Fitting a helical minibinder to a bacterial RNA-binding protein

A protein surface that mixes oily side chains with polar and charged ones sets a binder a double problem: covering the hydrocarbon while making up for the hydrogen bonds that polar groups lose when water leaves. Our target, a bacterial RNA-binding protein, presents such a surface, built mostly from helices with a short strand alongside. A 64-residue minibinder meets it with two helices. All the structures and binding outcomes here come from computation, and none has been measured.

The target: MSSAKPLNQLIHQFLESIGIGGKIEENLAMVYWDSVVGKEISQHTNPFKIAEGILYVKVNDPVWRNELQFFKNEIIEKLNTKMGKHLVKDVKFY

The starting binder: SKELLKIAKKLKKMVKKEMKKLKKELKENEEDEEKAEEIKAMIRQLRNYLTFLQNIEPILEKNQ

Predicted complex (target, then binder):
Amino acid sequence: MSSAKPLNQLIHQFLESIGIGGKIEENLAMVYWDSVVGKEISQHTNPFKIAEGILYVKVNDPVWRNELQFFKNEIIEKLNTKMGKHLVKDVKFY
Amino acid sequence: SKELLKIAKKLKKMVKKEMKKLKKELKENEEDEEKAEEIKAMIRQLRNYLTFLQNIEPILEKNQ
Repeated sequence: MSSAKPLNQLIHQFLESIGIGGKIEENLAMVYWDSVVGKEISQHTNPFKIAEGILYVKVNDPVWRNELQFFKNEIIEKLNTKMGKHLVKDVKFY
Repeated sequence: SKELLKIAKKLKKMVKKEMKKLKKELKENEEDEEKAEEIKAMIRQLRNYLTFLQNIEPILEKNQ
């Protein structure tokens, strides 16, 4: 699967080149989501919005929607570690 | 910035095009469970890139 690899590089180069303001920076949570939560959670979730530190995530499985509530603080901590700043305050699952 | 906005819009088009290509590839490989999961993971990552680009585009527009 080499066809997506140059695009990943272009996106990361773009991320390096943009000025980091709070609103743009918090949206990096979308970029890091899959790596933070892992494969199993990724295949059931879709992070679609972040505003004022609240990350909004659609969940396609009612069992996972209930279970993810218990992982919320861990996910927040891992996202903020990836970003190097405390930008995510809460995650809401829908 | 005008240049960042232009780059973001171009990247958005490229991401959409690549997602379309991968969705076709997924159909061609749906019998191979391991391969299909790899393709699905790539599609999800691209979707997350697209969401990022879509969310920041209005922010970049305001800064012109």

Mutations always belong to the binder. Each mutant is made from the best design so far, the baseline, and compared with it.

What happens with R47→Q and Y49→Q, both in the second helix? R47 hydrogen-bonds to target N46 and the T45 backbone, while Y49 bonds to target N8 and H12 and rests against I11 and V31. The pair is expected to reduce affinity, so the baseline stays. Q47 hardly reaches target N46, and Q49 keeps only target N8 and I11. Glutamine probably lacks the reach of the original residues, though either mutation could be responsible.

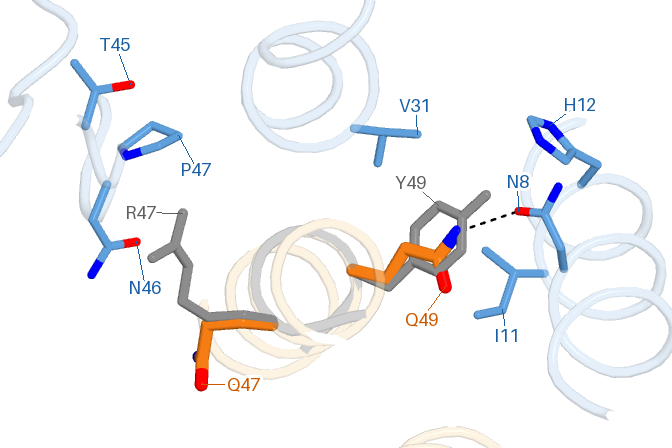
R47→Q and Y49→Q, with old side chains gray and new ones orange, beside target N8, H12, V31 and N46 in blue. Dashes in these pictures mark polar contacts in a single prediction; some don't hold up in repeat predictions, and the text doesn't count them.

How about A8→M, E18→T and E37→D? A8 touches target F14, E18 bonds to target S3 and the A4 backbone, and E37 grazes target K39 and Q43. Predicted binding is about the same, and the mutant is set aside. M8 still meets target F14, T18 retains only target L7, and D37 forms a salt bridge with target K39. Gains and losses may cancel.

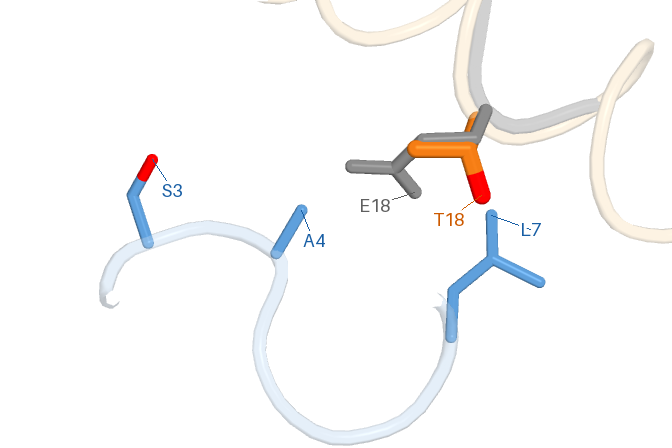
E18→T beside target S3, A4 and L7.

Does shortening two side chains, with E18→D and L22→A, make a difference? E18 lies against target S3, A4 and L7, whereas L22 has no lasting contact. Affinity is expected to hold roughly steady, and neither mutation is kept. D18 preserves the bond to target S3 but loses the one to A4, which suggests that this backbone bond is dispensable.

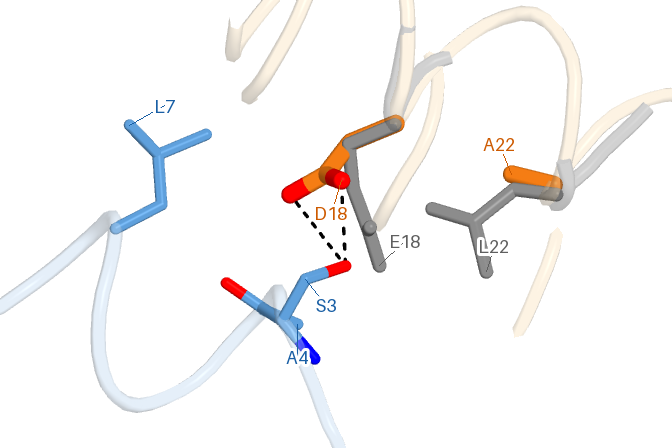
E18→D and L22→A with target S3, A4 and L7.

What do you expect from L4→K with T51→V? L4, in the first helix, touches target F14, S17 and I18, and T51, in the second, sits against target M30 and F48. This mutant is predicted to boost binding and becomes the baseline. K4 bonds to the target's S17 backbone while still touching I18, and V51 keeps threonine's neighbours. Binder E37 and N55 gain bonds to target Q43 and the F48 backbone, respectively. Valine plausibly suits its oily surroundings better than a hydroxyl does, but the credit cannot be divided.

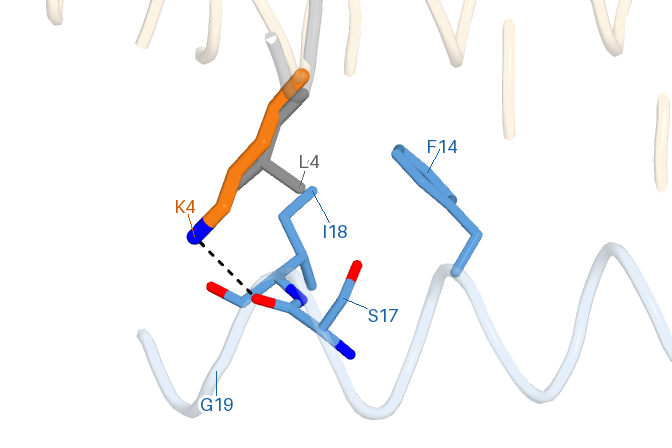
L4→K near target F14, S17 and I18.

Where do K4→M, Y49→D and I56→V take us? K4 holds the target's S17 backbone, Y49 covers target I11 and V31, and I56 meets target F14, I24 and N27. Together they are expected to reduce affinity sharply and are dropped. No reliable bound arrangement emerges. Placing a carboxylate against hydrocarbon is a likely cost, although it is not tested alone.

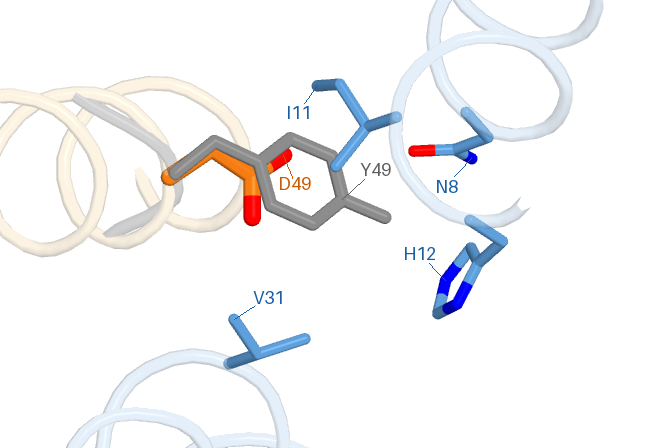
Y49→D laid onto the baseline pose, near target N8, I11, H12 and V31.

And N48→Y, V51→N and L60→W? N48 hydrogen-bonds to target D34, V51 contacts target M30 and F48, and L60 brushes target F14 and I24. The combination is predicted to diminish binding greatly and is discarded. With the binder's placement uncertain, we can only suspect a lost bond to target D34, a polar amide in an oily spot, or crowding by the rings.

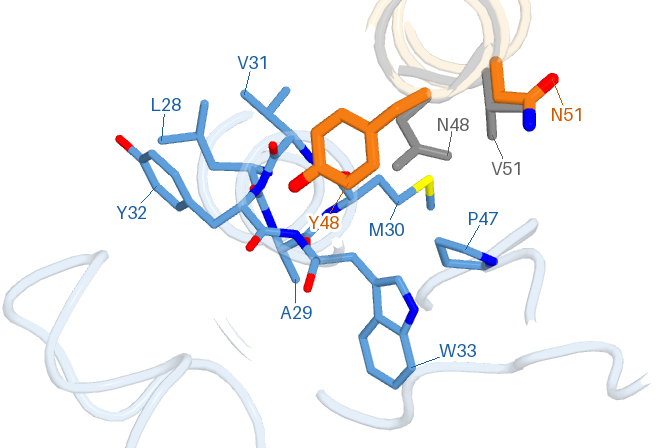
N48→Y and V51→N laid onto the baseline pose, near target M30, V31 and P47.

What follows from E18→Q and N55→H? E18 bonds to target S3, and N55 links target N27 to the F48 backbone. This pair is expected to reduce affinity substantially, leaving the baseline in place. Both positions lose their hydrogen bonds, Q18 resting on target L7 and H55 on target M30. Since an earlier mutant shed the bonds at position 18 with little effect, losing asparagine's bridge is the likelier cause.

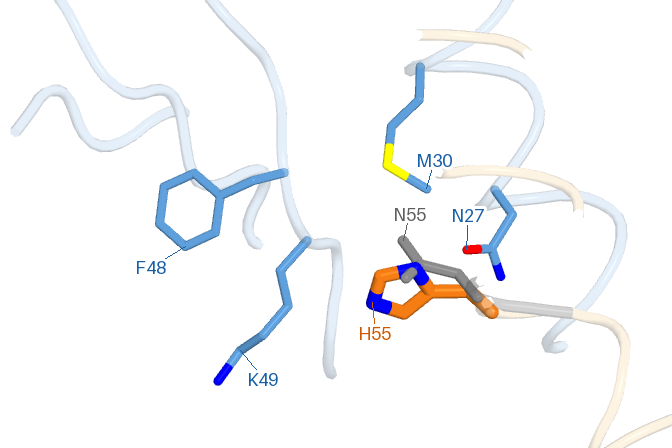
N55→H among target N27, M30 and F48.

How does the site respond to L53→F and K62→A? L53 touches target F14, while K62 has no consistent partner. The mutations are expected to enhance affinity, and both enter the baseline. F53 reaches target I11 as well as F14, and A62 stays out of contact. Broader hydrophobic coverage by the ring is a reasonable explanation, though alanine might also help by favoring the helix.

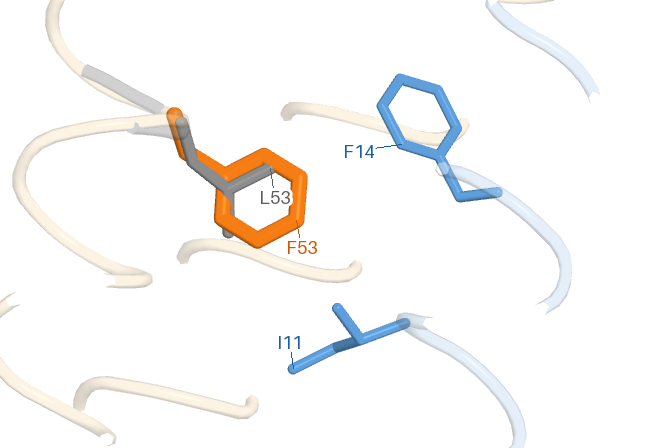
L53→F beside target I11 and F14.

What of three conservative exchanges, K21→R, E37→D and I56→V? K21 skims target M1 and S3, E37 bonds to target Q43, and I56 contacts target F14, I24 and N27. Predicted affinity scarcely moves, so the baseline stands. R21 remains peripheral, D37 pairs with target K39, and V56 lets go of target F14. Valine seems tolerable here, which points to its companions in the earlier mutant containing I56→V.

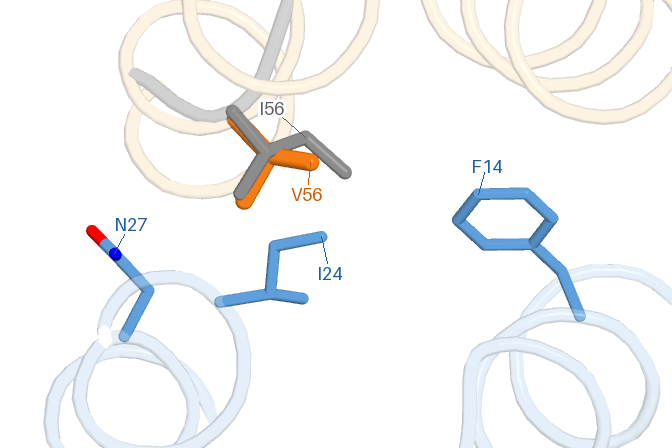
I56→V with target F14, I24 and N27.

What if we introduce rings through N48→F and V51→W? N48 supplies a bond to target D34, and V51 lies against target M30 and F48. The mutant is predicted to diminish binding severely and is not kept. It has no dependable docked structure. Phenylalanine cannot replace the amide's hydrogen bond, and two large rings a helical turn apart may not fit.

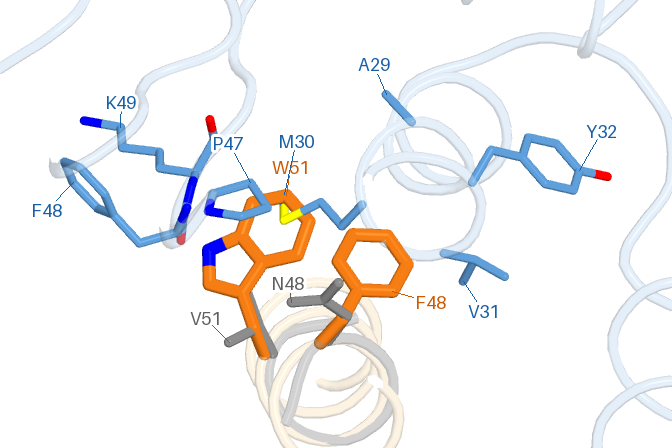
N48→F and V51→W laid onto the baseline pose, near target M30, V31, P47 and F48.

How would you judge L11→F with R44→E? L11 nestles among target L10, I11 and F14, and R44 touches target Q43. These mutations are expected to reduce affinity steeply and are left behind. The new contacts cannot be assigned with confidence. The ring may crowd a space fitted to leucine, or glutamate may be repelled by nearby target D34.

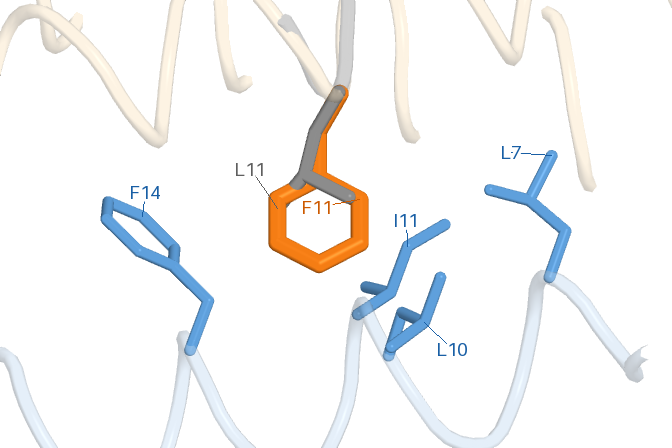
L11→F laid onto the baseline pose, among target L7, L10, I11 and F14.

Do E25→I and I59→L shift the balance? E25 contacts target M1, and I59 leans on target K23 and I24. Binding is predicted to stay much as it is, and neither is adopted. I25 loses steady contact, while L59 keeps both partners. The touch on target M1 from position 25 seems to matter little, and either aliphatic shape appears adequate at 59.

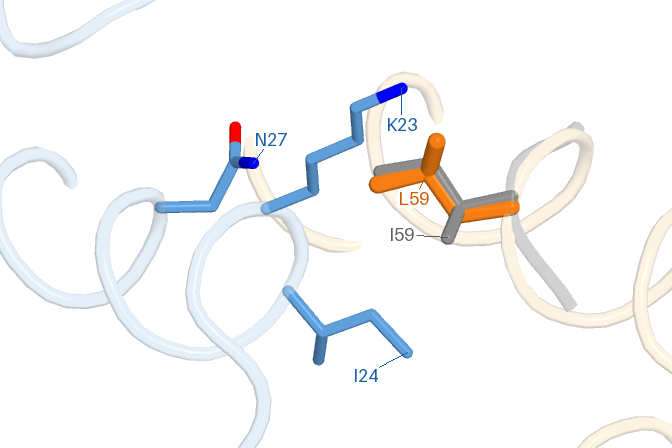
I59→L near target K23, I24 and N27.

What comes of moving a tyrosine along the helix, through Y49→V and F53→Y? Y49 covers target I11 and V31, and F53 covers target I11 and F14. The move is predicted to diminish binding markedly, so both original rings stay. V49 loses target V31, Y53 loses target I11, and binder L11 and M14 also shed contacts, although binder L46 picks up target L7. A smaller side chain and an added hydroxyl may unsettle packing shared by both helices.

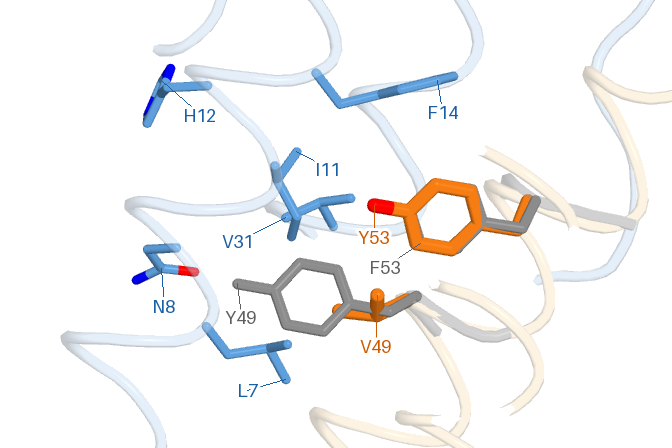
Y49→V and F53→Y with target L7, I11, F14 and V31.

And if F53→Y comes with R44→Y instead? R44 starts against target Q43, and F53 against target I11 and F14. This pairing is expected to reduce affinity heavily and is also rejected. No convincing complex is modelled. The shared mutation suggests that a hydroxyl is unwelcome at 53, but removing arginine could be just as important.

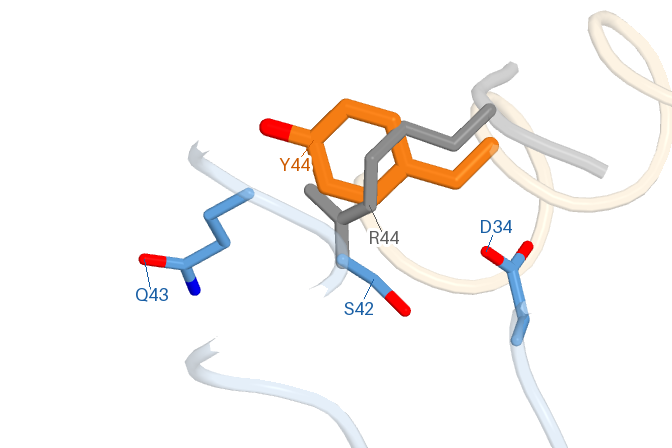
R44→Y laid onto the baseline pose, near target D34, S42 and Q43.

What about V51→W and I56→M? V51 meets target M30 and F48, and I56 meets target F14, I24 and N27. They are predicted to diminish binding by a wide margin, and the baseline holds. W51 loses target M30 and M56 loses target N27, despite small contact gains elsewhere. Both mutants carrying W51 fare badly, consistent with limited room there, though neither isolates it.

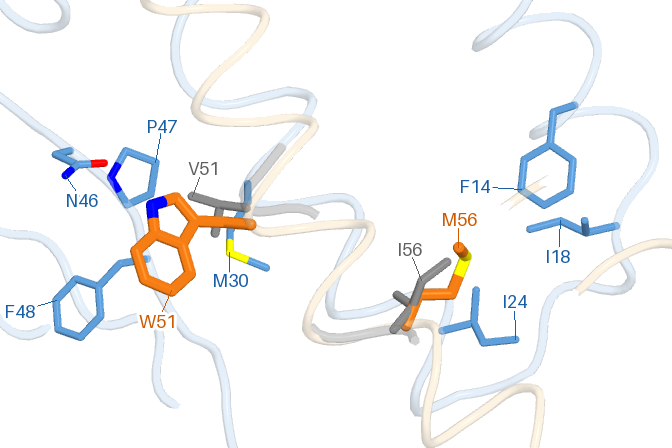
V51→W and I56→M among target F14, I24, M30 and F48.

Where do I7→E, E37→D and F52→Y lead? I7 touches target F14, E37 bonds to target Q43, and F52 sits among target L15, N27, L28 and V31. The trio is predicted to boost binding and becomes the baseline. E7 still touches target F14, Y52 adds that ring to its neighbours, and D37 pairs with target K39. Binder R44 gains a salt bridge with target D34, and binder K4 shifts its bond to the side chain of target S17. E37→D has appeared in two neutral mutants, so the gain may depend on its companions, perhaps through fuller packing and better charge pairing.

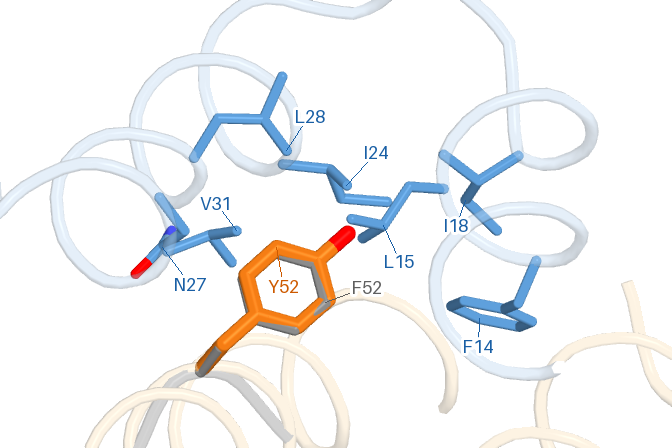
F52→Y among target F14, L15, N27, L28 and V31.

What would R44→A and F53→H do? R44 now pairs with target D34 and bonds to target N46 and the backbones of S42 and T45, while F53 covers target I11 and F14. The mutations are expected to reduce affinity drastically and are not retained. There is no trustworthy pose to inspect, but alanine cannot sustain arginine's network, and histidine is probably too polar for that hydrophobic patch.

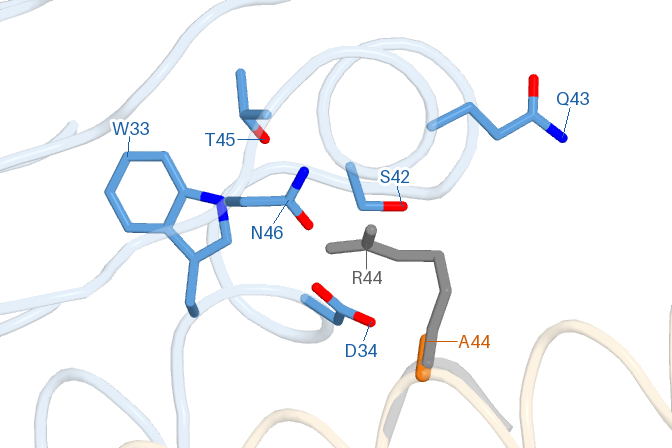
R44→A laid onto the baseline pose, near target D34, S42, T45 and N46.

The best design therefore carries L4→K, I7→E, E37→D, T51→V, F52→Y, L53→F and K62→A, which together are expected to enhance affinity greatly over the start.

Its sequence: SKEKLKEAKKLKKMVKKEMKKLKKELKENEEDEEKADEIKAMIRQLRNYLVYFQNIEPILEANQ

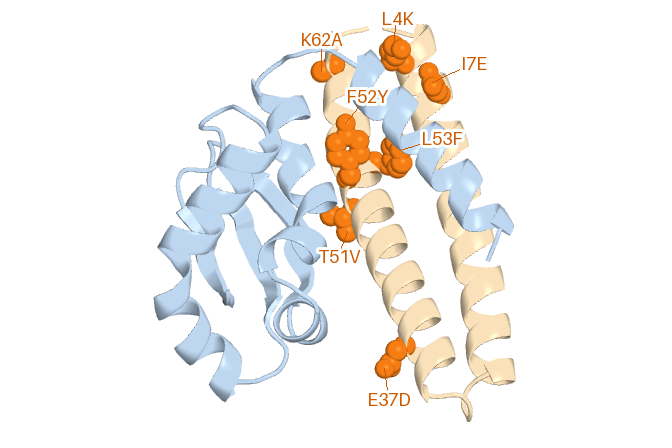
The whole final complex, with the target pale blue, the binder pale orange and side chains that differ from the start as orange spheres.

So what does this target want? The predictions favor close hydrophobic coverage of target I11, F14 and V31, supplied by binder leucine at 11, tyrosines at 49 and 52, phenylalanine at 53 and a branched aliphatic residue at 56. Against target M30 and F48, they favor a compact, nonpolar valine at binder position 51.

Around that core, they favor well-matched polar groups on the binder: arginine at 44 and asparagine at 48 for target D34, asparagine at 55 to span target N27 and the F48 backbone, and lysine at 4 near target S17. Either acid appears acceptable at binder position 37, and positions 8, 21, 22, 25 and 59 seem to allow some freedom.

The predictions argue against bulky rings at binder positions 11, 48 and 51, smaller replacements at 49, polar rings at 53, and giving up the hydrogen bonding at 44 or 55. Because every mutant combines mutations, each of these preferences is an inference, strongest where several mutants agree.